The target is an enzyme of heme biosynthesis from Cytophagales.

Target sequence: MNPDRVKQLEKFLQEDPNDSFSIYALALEYLPSNKLKSEELFNNLLKNHPDYIGTYYHAAALQSELGNIEKAETIYTNGISKAKELNEAHALRELQSAYTNFQFEND

Starting nanobody, numbered sequentially along the chain: QVQLQESGGGLVQPGGSLRLSCAASGSVYSILAMGWYRQPPGKQREWVATIISPNRTLYADSVKGRFAISRDNAKNTVYLQMNDLKPEDTAVYYCNAELLSGESWGQGTQVTVSS

The two are predicted to dock like this:
């Protein structure tokens, strides 16, 4: 976690609460040290910025790590559907691979 | 899928200036933001600056007012203009690209500020 970067991103978010990059970058900065804050930020992105395709990979992985298997599956499948809708081939491939591993780990 | 190549490092006296460049190639349309990190001798890598768009830049407090990050979209190149350099700015400087699912790093360029 980079404290100075978190400080600047939070300032940007105060000026523009809908800045998808700032929400996403903050979620990633908090991920190693404050999983609850990271989860809150990813949930904001899923609700308010569903086309921000980078969210789904990380949000689903976090829910799986937290033991919320049904939430994780929903996020993965929604992300795959969204990646197809947006023609985001790289995101689709990454999400499909992550989802396959998730399924294997959770039989 | 994104390759980053840094250049512009070197030896400079205190108070001097350097301009670092980072050329991006490959799947550049997937880049969300680019930035610079540095690793001082014997210390952990630390964040320096990030550029999201031409008017959206962020700086660590230690470099604010002395360093300026910019981007040339036509060349897919990010620059770090470093002014009023101090011995504590001595580090290996790494270019970073934040992608849709992950990040990419350059190999680093050495900056040495020595009296």
């Amino acid at each position: 976690m980079n404290p100075d970067r978190v400080k600047q991103l939070e300032k940007f978010l105060q000026e523009d609460p809908n800045d998808s990059f700032s929400i996403y970058a903050l979620a990633l900065e908090y991920l190693p040290s404050n999983k609850l804050k990271s989860e809150e930020l990813f949930n904001n992105l899923l609700k308010n910025h569903p086309d921000y395709i980078g969210t789904y990979y990380h949000a689903a992985a976090l829910q799986s790590e937290l033991g919320n298997i049904e939430k994780a599956e929903t996020i993965y499948t929604n992300g795959i559907s969204k990646a197809k809708e947006l023609n985001e081939a790289h995101a689709l491939r990454e999400l499909q691979s992550a989802y396959t591993n998730f399924q294997f780990e959770n039989d | 899928q994104v390759q980053l190549q840094e250049s512009g490092g070197g030896l400079v006296q205190p108070g001097g200036s350097l301009r670092l460049s980072c050329a991006a190639s490959g799947s550049v349309y997937s880049i969300l933001a680019m930035g610079w990190y540095r690793q001082p001798p014997g210390k952990q890598r630390e964040w320096v600056a990030t550029i999201i768009s031409p008017n959206r830049t962020l700086y660590a407090d230690s470099v604010k007012g002395r360093f300026a990050i910019s981007r040339d979209n036509a060349k897919n190149t990010v620059y770090l203009q470093m002014n009023d350099l101090k011995p504590e700015d001595t580090a290996v400087y790494y270019c970073n690209a934040e992608l849709l699912s992950g990040e990419s790093w350059g190999q680093g360029t050495q900056v040495t500020v020595s009296s």

All structures and effects described here are computed predictions, and none rests on measurement.

## Variant 1: Ala33Met

The mutation Ala33Met lengthens a CDR1 residue that rests against the target's Phe21. Against the starting sequence, predicted binding favors the variant.

Met33 reaches the target's Tyr24 and Ala25, and the nanobody repositions. Its Ser53 now meets Phe21 and its Tyr59 backbone hydrogen-bonds to Gln8, while its Trp47 leaves Asn2 and Gln8 and its Asp61 loses a salt bridge. The longer nonpolar side chain probably fills the space beside this helix better. The variant becomes the parent sequence.

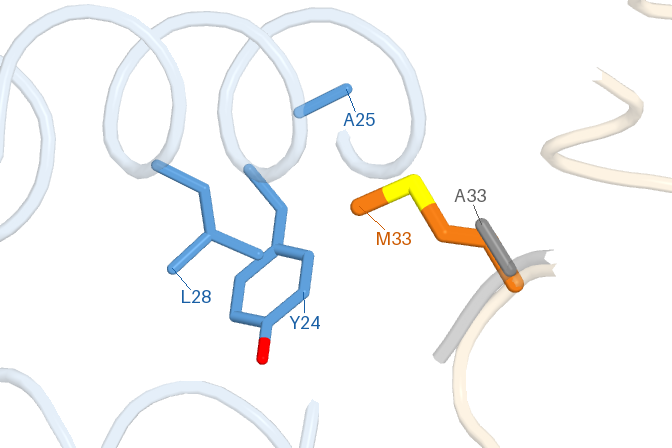
Ala33Met near target Tyr24, Ala25 and Leu28, with the old binder overlaid on the new pose (old side chain gray, new orange, target residues blue). The close-ups each come from a single predicted structure, whose polar contacts are dashed; the text goes by what most predictions agree on, which may be fewer bonds.

## Variant 2: Leu58Pro

Leu58Pro replaces a CDR2 leucine that lies against the target's Gln8, Leu9 and Phe12. In this variant, the modelled association with the target is much weaker than in the parent sequence.

No reliable binding orientation emerges. Proline probably both removes hydrophobic contact and distorts the local backbone. Leu58 stays.

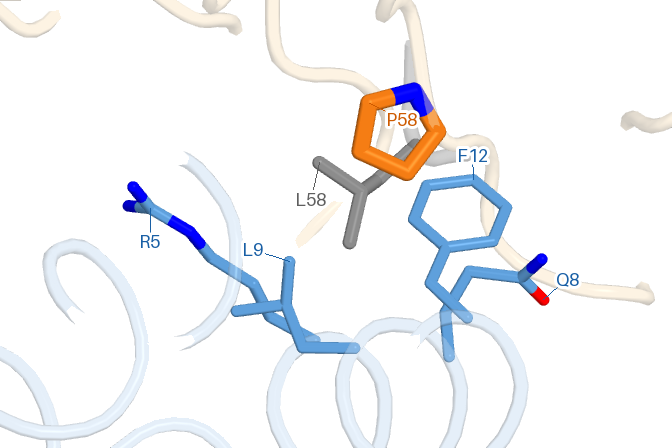
Leu58Pro beside target Arg5, Gln8, Leu9 and Phe12.

## Variant 3: Ser53Gly and Glu98Arg

Ser53Gly removes a side chain touching the target's Phe21, and Glu98Arg reverses the charge of a CDR3 residue that now lacks a consistent partner. Once both are made, the predicted interaction is strengthened.

Arg98 lies against the target's Leu28, presumably through its aliphatic stem. Gly53 only grazes Phe21, but the binder's Pro54 now contacts that ring, and its Leu100 meets the target's Gly54. Either mutation could account for the gain, and both are carried forward.

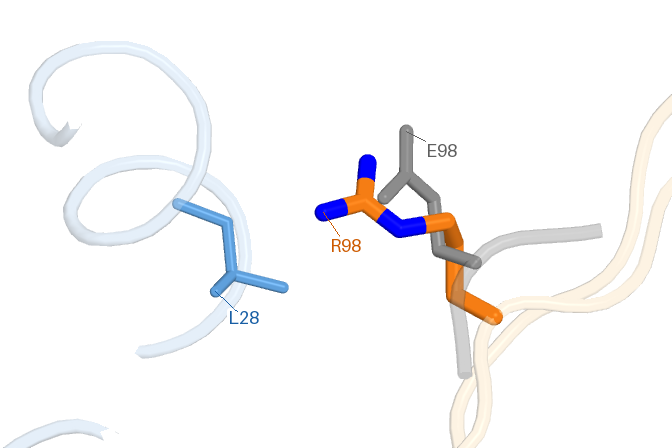
Glu98Arg beside target Leu28.

## Variant 4: Tyr59Leu

Tyr59Leu alters a residue whose backbone hydrogen-bonds to the target's Gln8. In silico, the variant's affinity is on par with the parent sequence.

Leu59 makes the same bond, which suggests that the main chain matters here more than the aromatic ring. Tyr59 is retained.

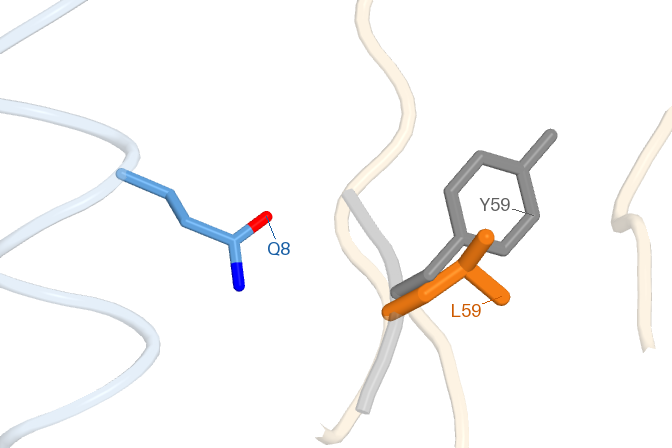
Tyr59Leu beside target Gln8.

## Variant 5: Ser30Thr and Ser101Thr

Ser30Thr changes a CDR1 residue without a stable contact, and Ser101Thr one that touches the target's Tyr57 and hydrogen-bonds to its Glu94. The pair leaves predicted affinity essentially as it is.

Thr30 reaches the target's His90, and Thr101 keeps both partners, its hydroxyl likely standing in for that of serine. The binder's Arg56 also gains a salt bridge to Glu15. These additions bring no evident benefit, and neither mutation is kept.

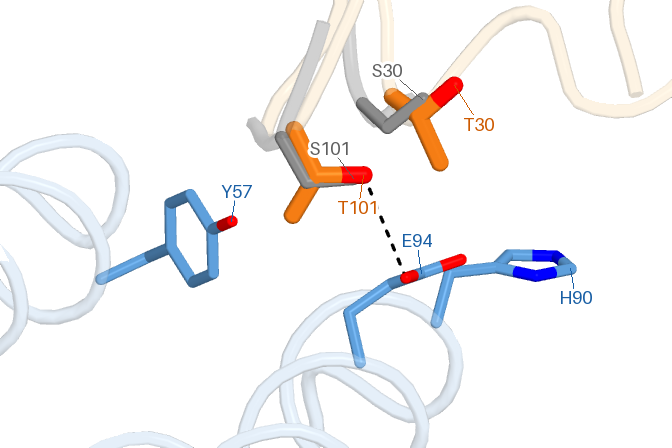
Ser30Thr and Ser101Thr with target Tyr57, His90 and Glu94.

## Variant 6: Gly53Pro and Tyr59Pro

Gly53Pro acts where the binder skims the target's Phe21, and Tyr59Pro at the backbone hydrogen bond to Gln8. Compared with the parent sequence, the variant is at a large disadvantage in predicted binding.

The complex has no dependable pose. Proline restricts the backbone and lacks an amide hydrogen, so it could disturb the CDR2 turn, the bond to Gln8, or both. Both mutations are discarded.

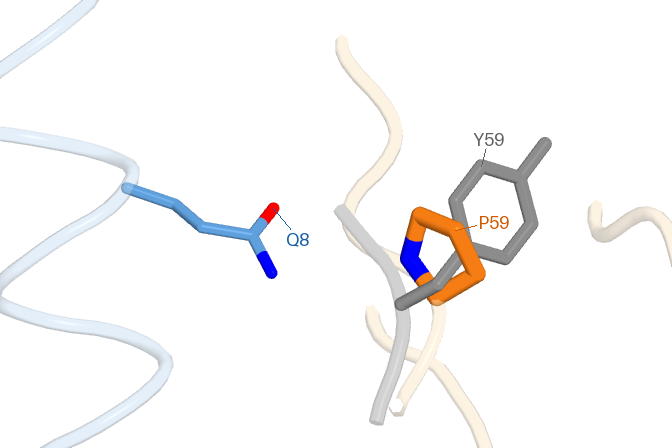
Tyr59Pro beside target Gln8.

## Variant 7: Gly53Met and Pro54Ile

Gly53Met and Pro54Ile alter neighbors at the target's Phe21, which the glycine brushes and the proline rests against. Here the computed association is far weaker than in the parent sequence.

Met53 contacts Phe21 and the binder's Trp47 regains Asn2, but Ile54 finds no lasting partner. The turn may accommodate bulky side chains poorly. The parent sequence stands.

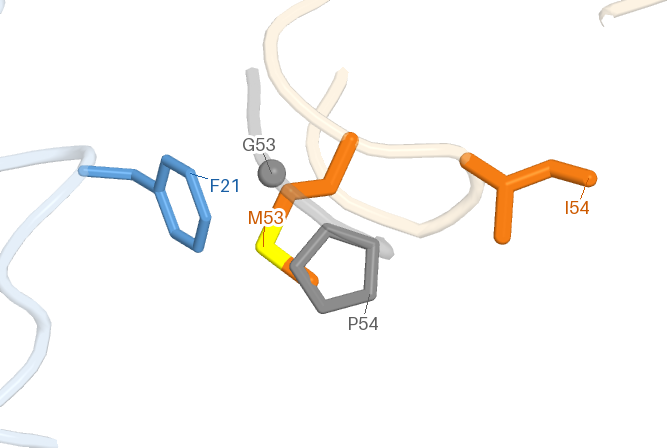
Gly53Met and Pro54Ile beside target Phe21.

## Variant 8: Ile52Leu and Pro54Gly

Ile52Leu and Pro54Gly replace two residues that both contact the target's Phe21. With these mutations, the modelled interaction is strengthened.

Leu52 stays on Phe21, Gly54 makes only marginal contact, and the binder's Arg56 adds a salt bridge to Glu15. That bridge also appears in variant 5 without benefit, so it is unlikely to be the whole explanation. A more flexible turn may let CDR2 settle better. Both mutations enter the parent sequence.

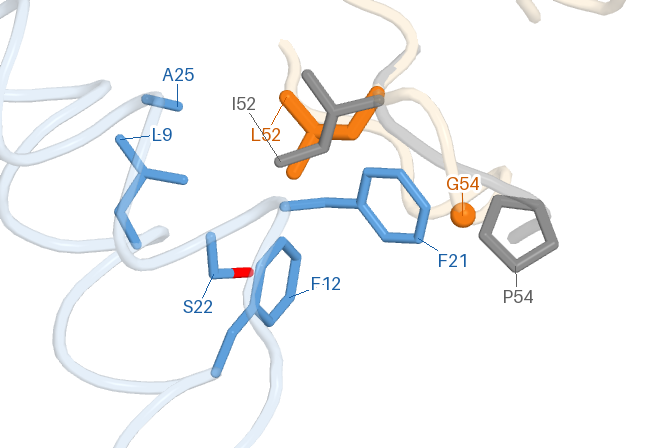
Ile52Leu and Pro54Gly with target Leu9, Phe12, Phe21, Ser22 and Ala25.

## Variant 9: Leu32Ser and Leu100Ile

Leu32Ser shrinks a residue touching the target's Tyr24. Leu100Ile reshapes one that contacts the target's Gly54, Tyr57, Ala91 and Glu94 and hydrogen-bonds through its backbone to His58. Computed affinity improves over the parent sequence.

Ser32 still meets Tyr24, while Ile100 keeps Tyr57, Ala91 and the His58 bond but gives up Gly54 and Glu94. The contacts do not explain the gain. Both mutations are carried forward.

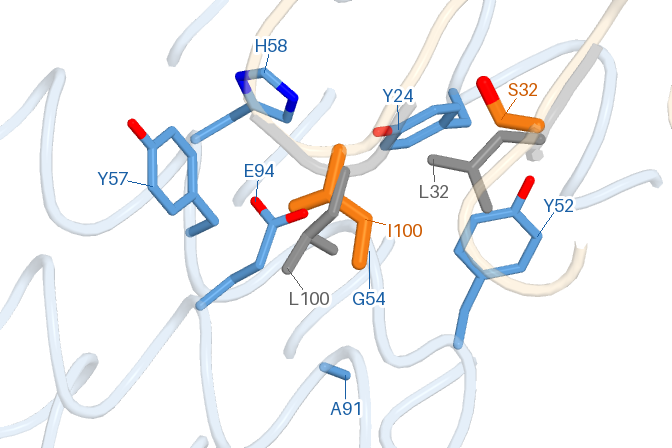
Leu32Ser and Leu100Ile with target residues including Tyr24, Tyr57, His58 and Ala91.

## Variant 10: Arg56Trp and Arg98Trp

Arg56Trp replaces an arginine that lies on the target's Phe12 and forms salt bridges with Glu15 and Asp19. Arg98Trp replaces the one against the target's Leu28. Together they sharply weaken predicted affinity.

No credible docked arrangement results. Tryptophan cannot pair with the acidic residues, and its rigid ring may fit poorly at either site. Both arginines remain.

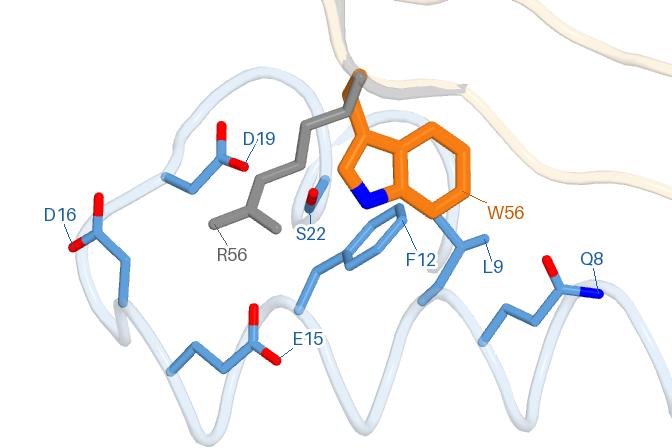
Arg56Trp, overlaid on the earlier design's pose, near target Phe12, Glu15 and Asp19.

## Variant 11: Thr57Leu

Thr57Leu changes a binder residue only marginally in touch with the target's Gln8 and Phe12. In predicted binding, the variant and the parent sequence are effectively tied.

Leu57 is equally peripheral, probably because this side chain points away from the interface. The binder's Leu52 gains contact with Ala25 and its Asp61 a backbone hydrogen bond to Asp4, without apparent effect. Thr57 is kept.

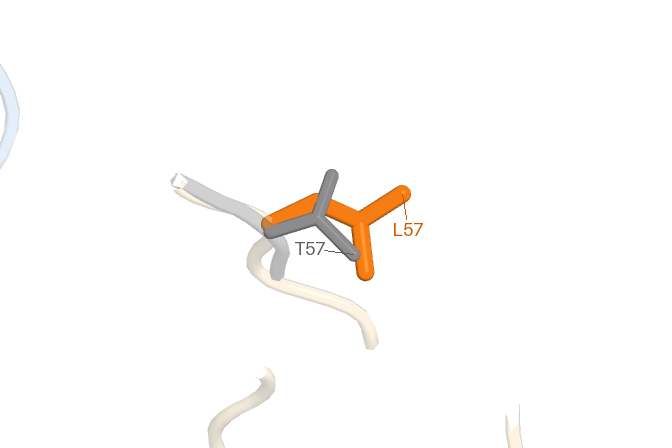
Thr57Leu, with no target residue near enough to be drawn.

## Variant 12: Leu58Tyr, Ile100Phe and Ser101Trp

Leu58Tyr alters the binder's contact with Arg5, Gln8, Leu9 and Phe12. Ile100Phe and Ser101Trp enlarge the CDR3 pair that touches the target's Tyr57 and Ala91 and hydrogen-bonds to His58 and Glu94. The variant's association with the target is predicted to be much weaker than that of the parent sequence.

Tyr58 keeps the same partners. Phe100 retains the His58 bond but trades Tyr57 and Ala91 for the target's Gly54, and Trp101 touches Tyr57 and Glu94 without the hydrogen bond. Crowding in CDR3 is plausible, though no single mutation can be blamed. None is adopted.

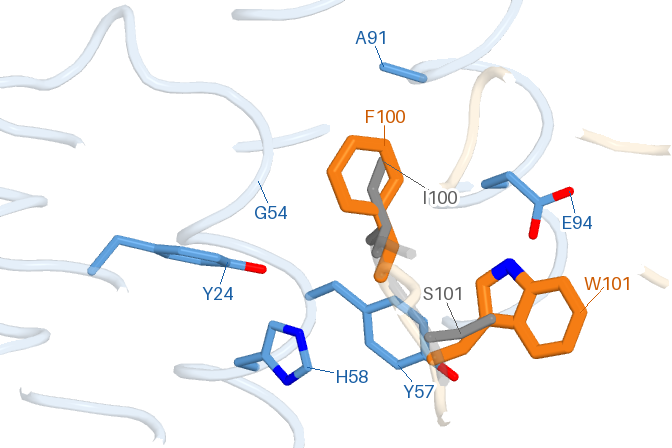
Ile100Phe and Ser101Trp with target residues including Gly54, Tyr57, His58, Ala91 and Glu94.

## Variant 13: Arg98Glu and Ser101Phe

Arg98Glu restores the original residue at the contact with the target's Leu28, and Ser101Phe replaces the serine that touches Tyr57 and bonds to Glu94. Once these are made, the predicted interaction is undermined.

Glu98 has no regular partner, and Phe101 touches Tyr57 and Glu94 but lacks a hydroxyl for bonding. The binder's Ile100 also loses Ala91, and these losses likely outweigh a new contact between its Leu52 and Phe12. The parent sequence is unchanged.

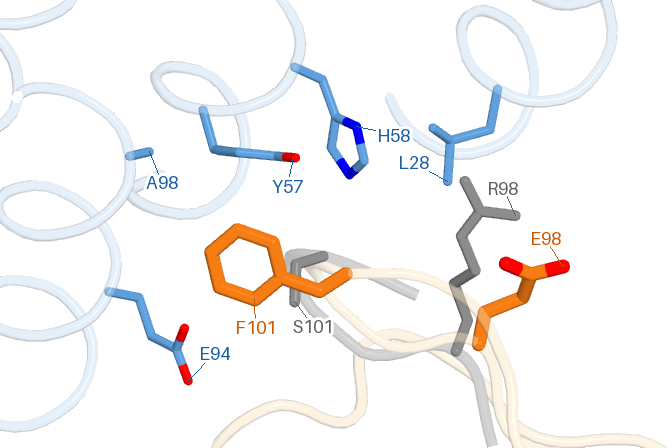
Arg98Glu and Ser101Phe with target residues including Leu28, Tyr57 and Glu94.

## Variant 14: Leu52Ser and Arg56Met

Leu52Ser shortens a side chain on the target's Phe21, and Arg56Met neutralizes the residue that touches Phe12 and pairs with Glu15 and Asp19. In silico, affinity declines steeply relative to the parent sequence.

Ser52 still reaches Phe21 and Met56 contacts both phenylalanines, but the salt bridges disappear. New contacts from the binder's Met33, Tyr37 and Trp47 do not compensate. Lost charge pairing, shared with variant 10, is a likely cause, as is reduced hydrophobic bulk at position 52. Both mutations are dropped.

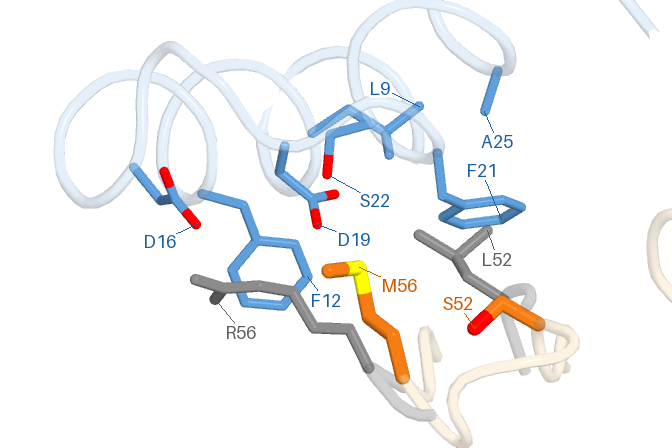
Leu52Ser and Arg56Met with target residues including Phe12, Asp19 and Phe21.

## Variant 15: Ser30Asn and Gly54Asn

Ser30Asn modifies a binder residue with no persistent contact, and Gly54Asn one that just brushes the target's Phe21. Predicted affinity stays about the same.

Asn30 meets the target's His90, while Asn54 touches Phe21 and hydrogen-bonds to Asp19. Asparagine suits turns, but an exposed hydrogen bond may do little more than replace one to water. Neither mutation is retained.

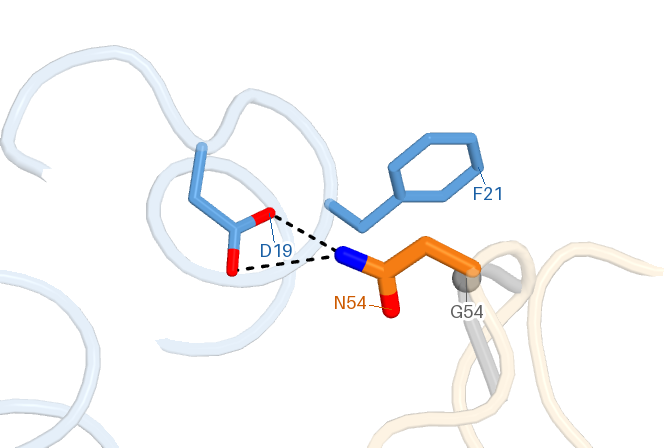
Gly54Asn beside target Asp19 and Phe21.

## Variant 16: Ser27Tyr, Tyr29Ser and Asn55Gly

Ser27Tyr enlarges a CDR1 residue that grazes the target's His90, while Tyr29Ser and Asn55Gly trim residues with no consistent contact in the parent sequence. In predicted binding, the advantage goes to the variant.

Tyr27 lies against His90, and Ser29 and Gly55 remain unengaged. The binder's Leu52 additionally reaches Phe12 and Ser22. Both the aromatic contact and a more pliable CDR2 turn may contribute. All three mutations are kept.

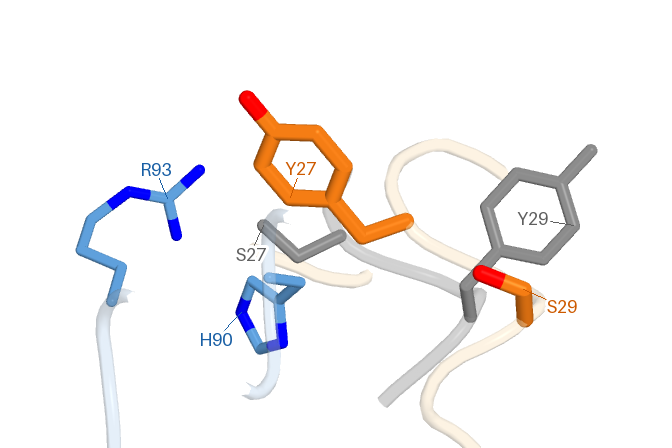
Ser27Tyr and Tyr29Ser near target His90 and Arg93.

## Final design and target preferences

Variant 16 is the best design overall, with a confidently modelled interface and predicted binding far better than that of the starting nanobody.

Final sequence: QVQLQESGGGLVQPGGSLRLSCAASGYVSSISMMGWYRQPPGKQREWVATILGGGRTLYADSVKGRFAISRDNAKNTVYLQMNDLKPEDTAVYYCNARLISGESWGQGTQVTVSS

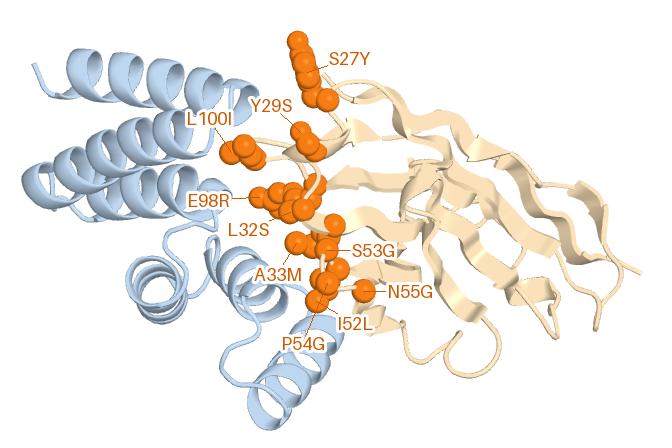
The final complex, with the target pale blue, the binder pale orange and side chains that differ from the start shown as orange spheres.

The predictions favor aliphatic side chains at binder positions 33, 52 and 58, covering the target's Leu9, Phe12, Phe21 and Ala25. They favor arginine at 56, paired with Glu15 and Asp19, beside a small, flexible turn at 53 to 55. Binder position 59 supplies a backbone bond to Gln8 and accepts tyrosine or leucine.

In CDR3, the preferred residues are arginine at 98 against the target's Leu28, isoleucine at 100 against Tyr57 and Ala91 with a backbone bond to His58, and a small hydroxyl residue at 101 for Glu94. In CDR1, tyrosine at 27 suits the target's His90, and serine suffices at 32 beside Tyr24. Most of these preferences are inferred from combined mutations, with only Met33 isolated as a gain.

The predictions argue against proline at binder position 58 and against combinations that put proline at 53 and 59, add bulk at 53 and 54, remove the charge at 56, or place aromatic rings at 100 and 101.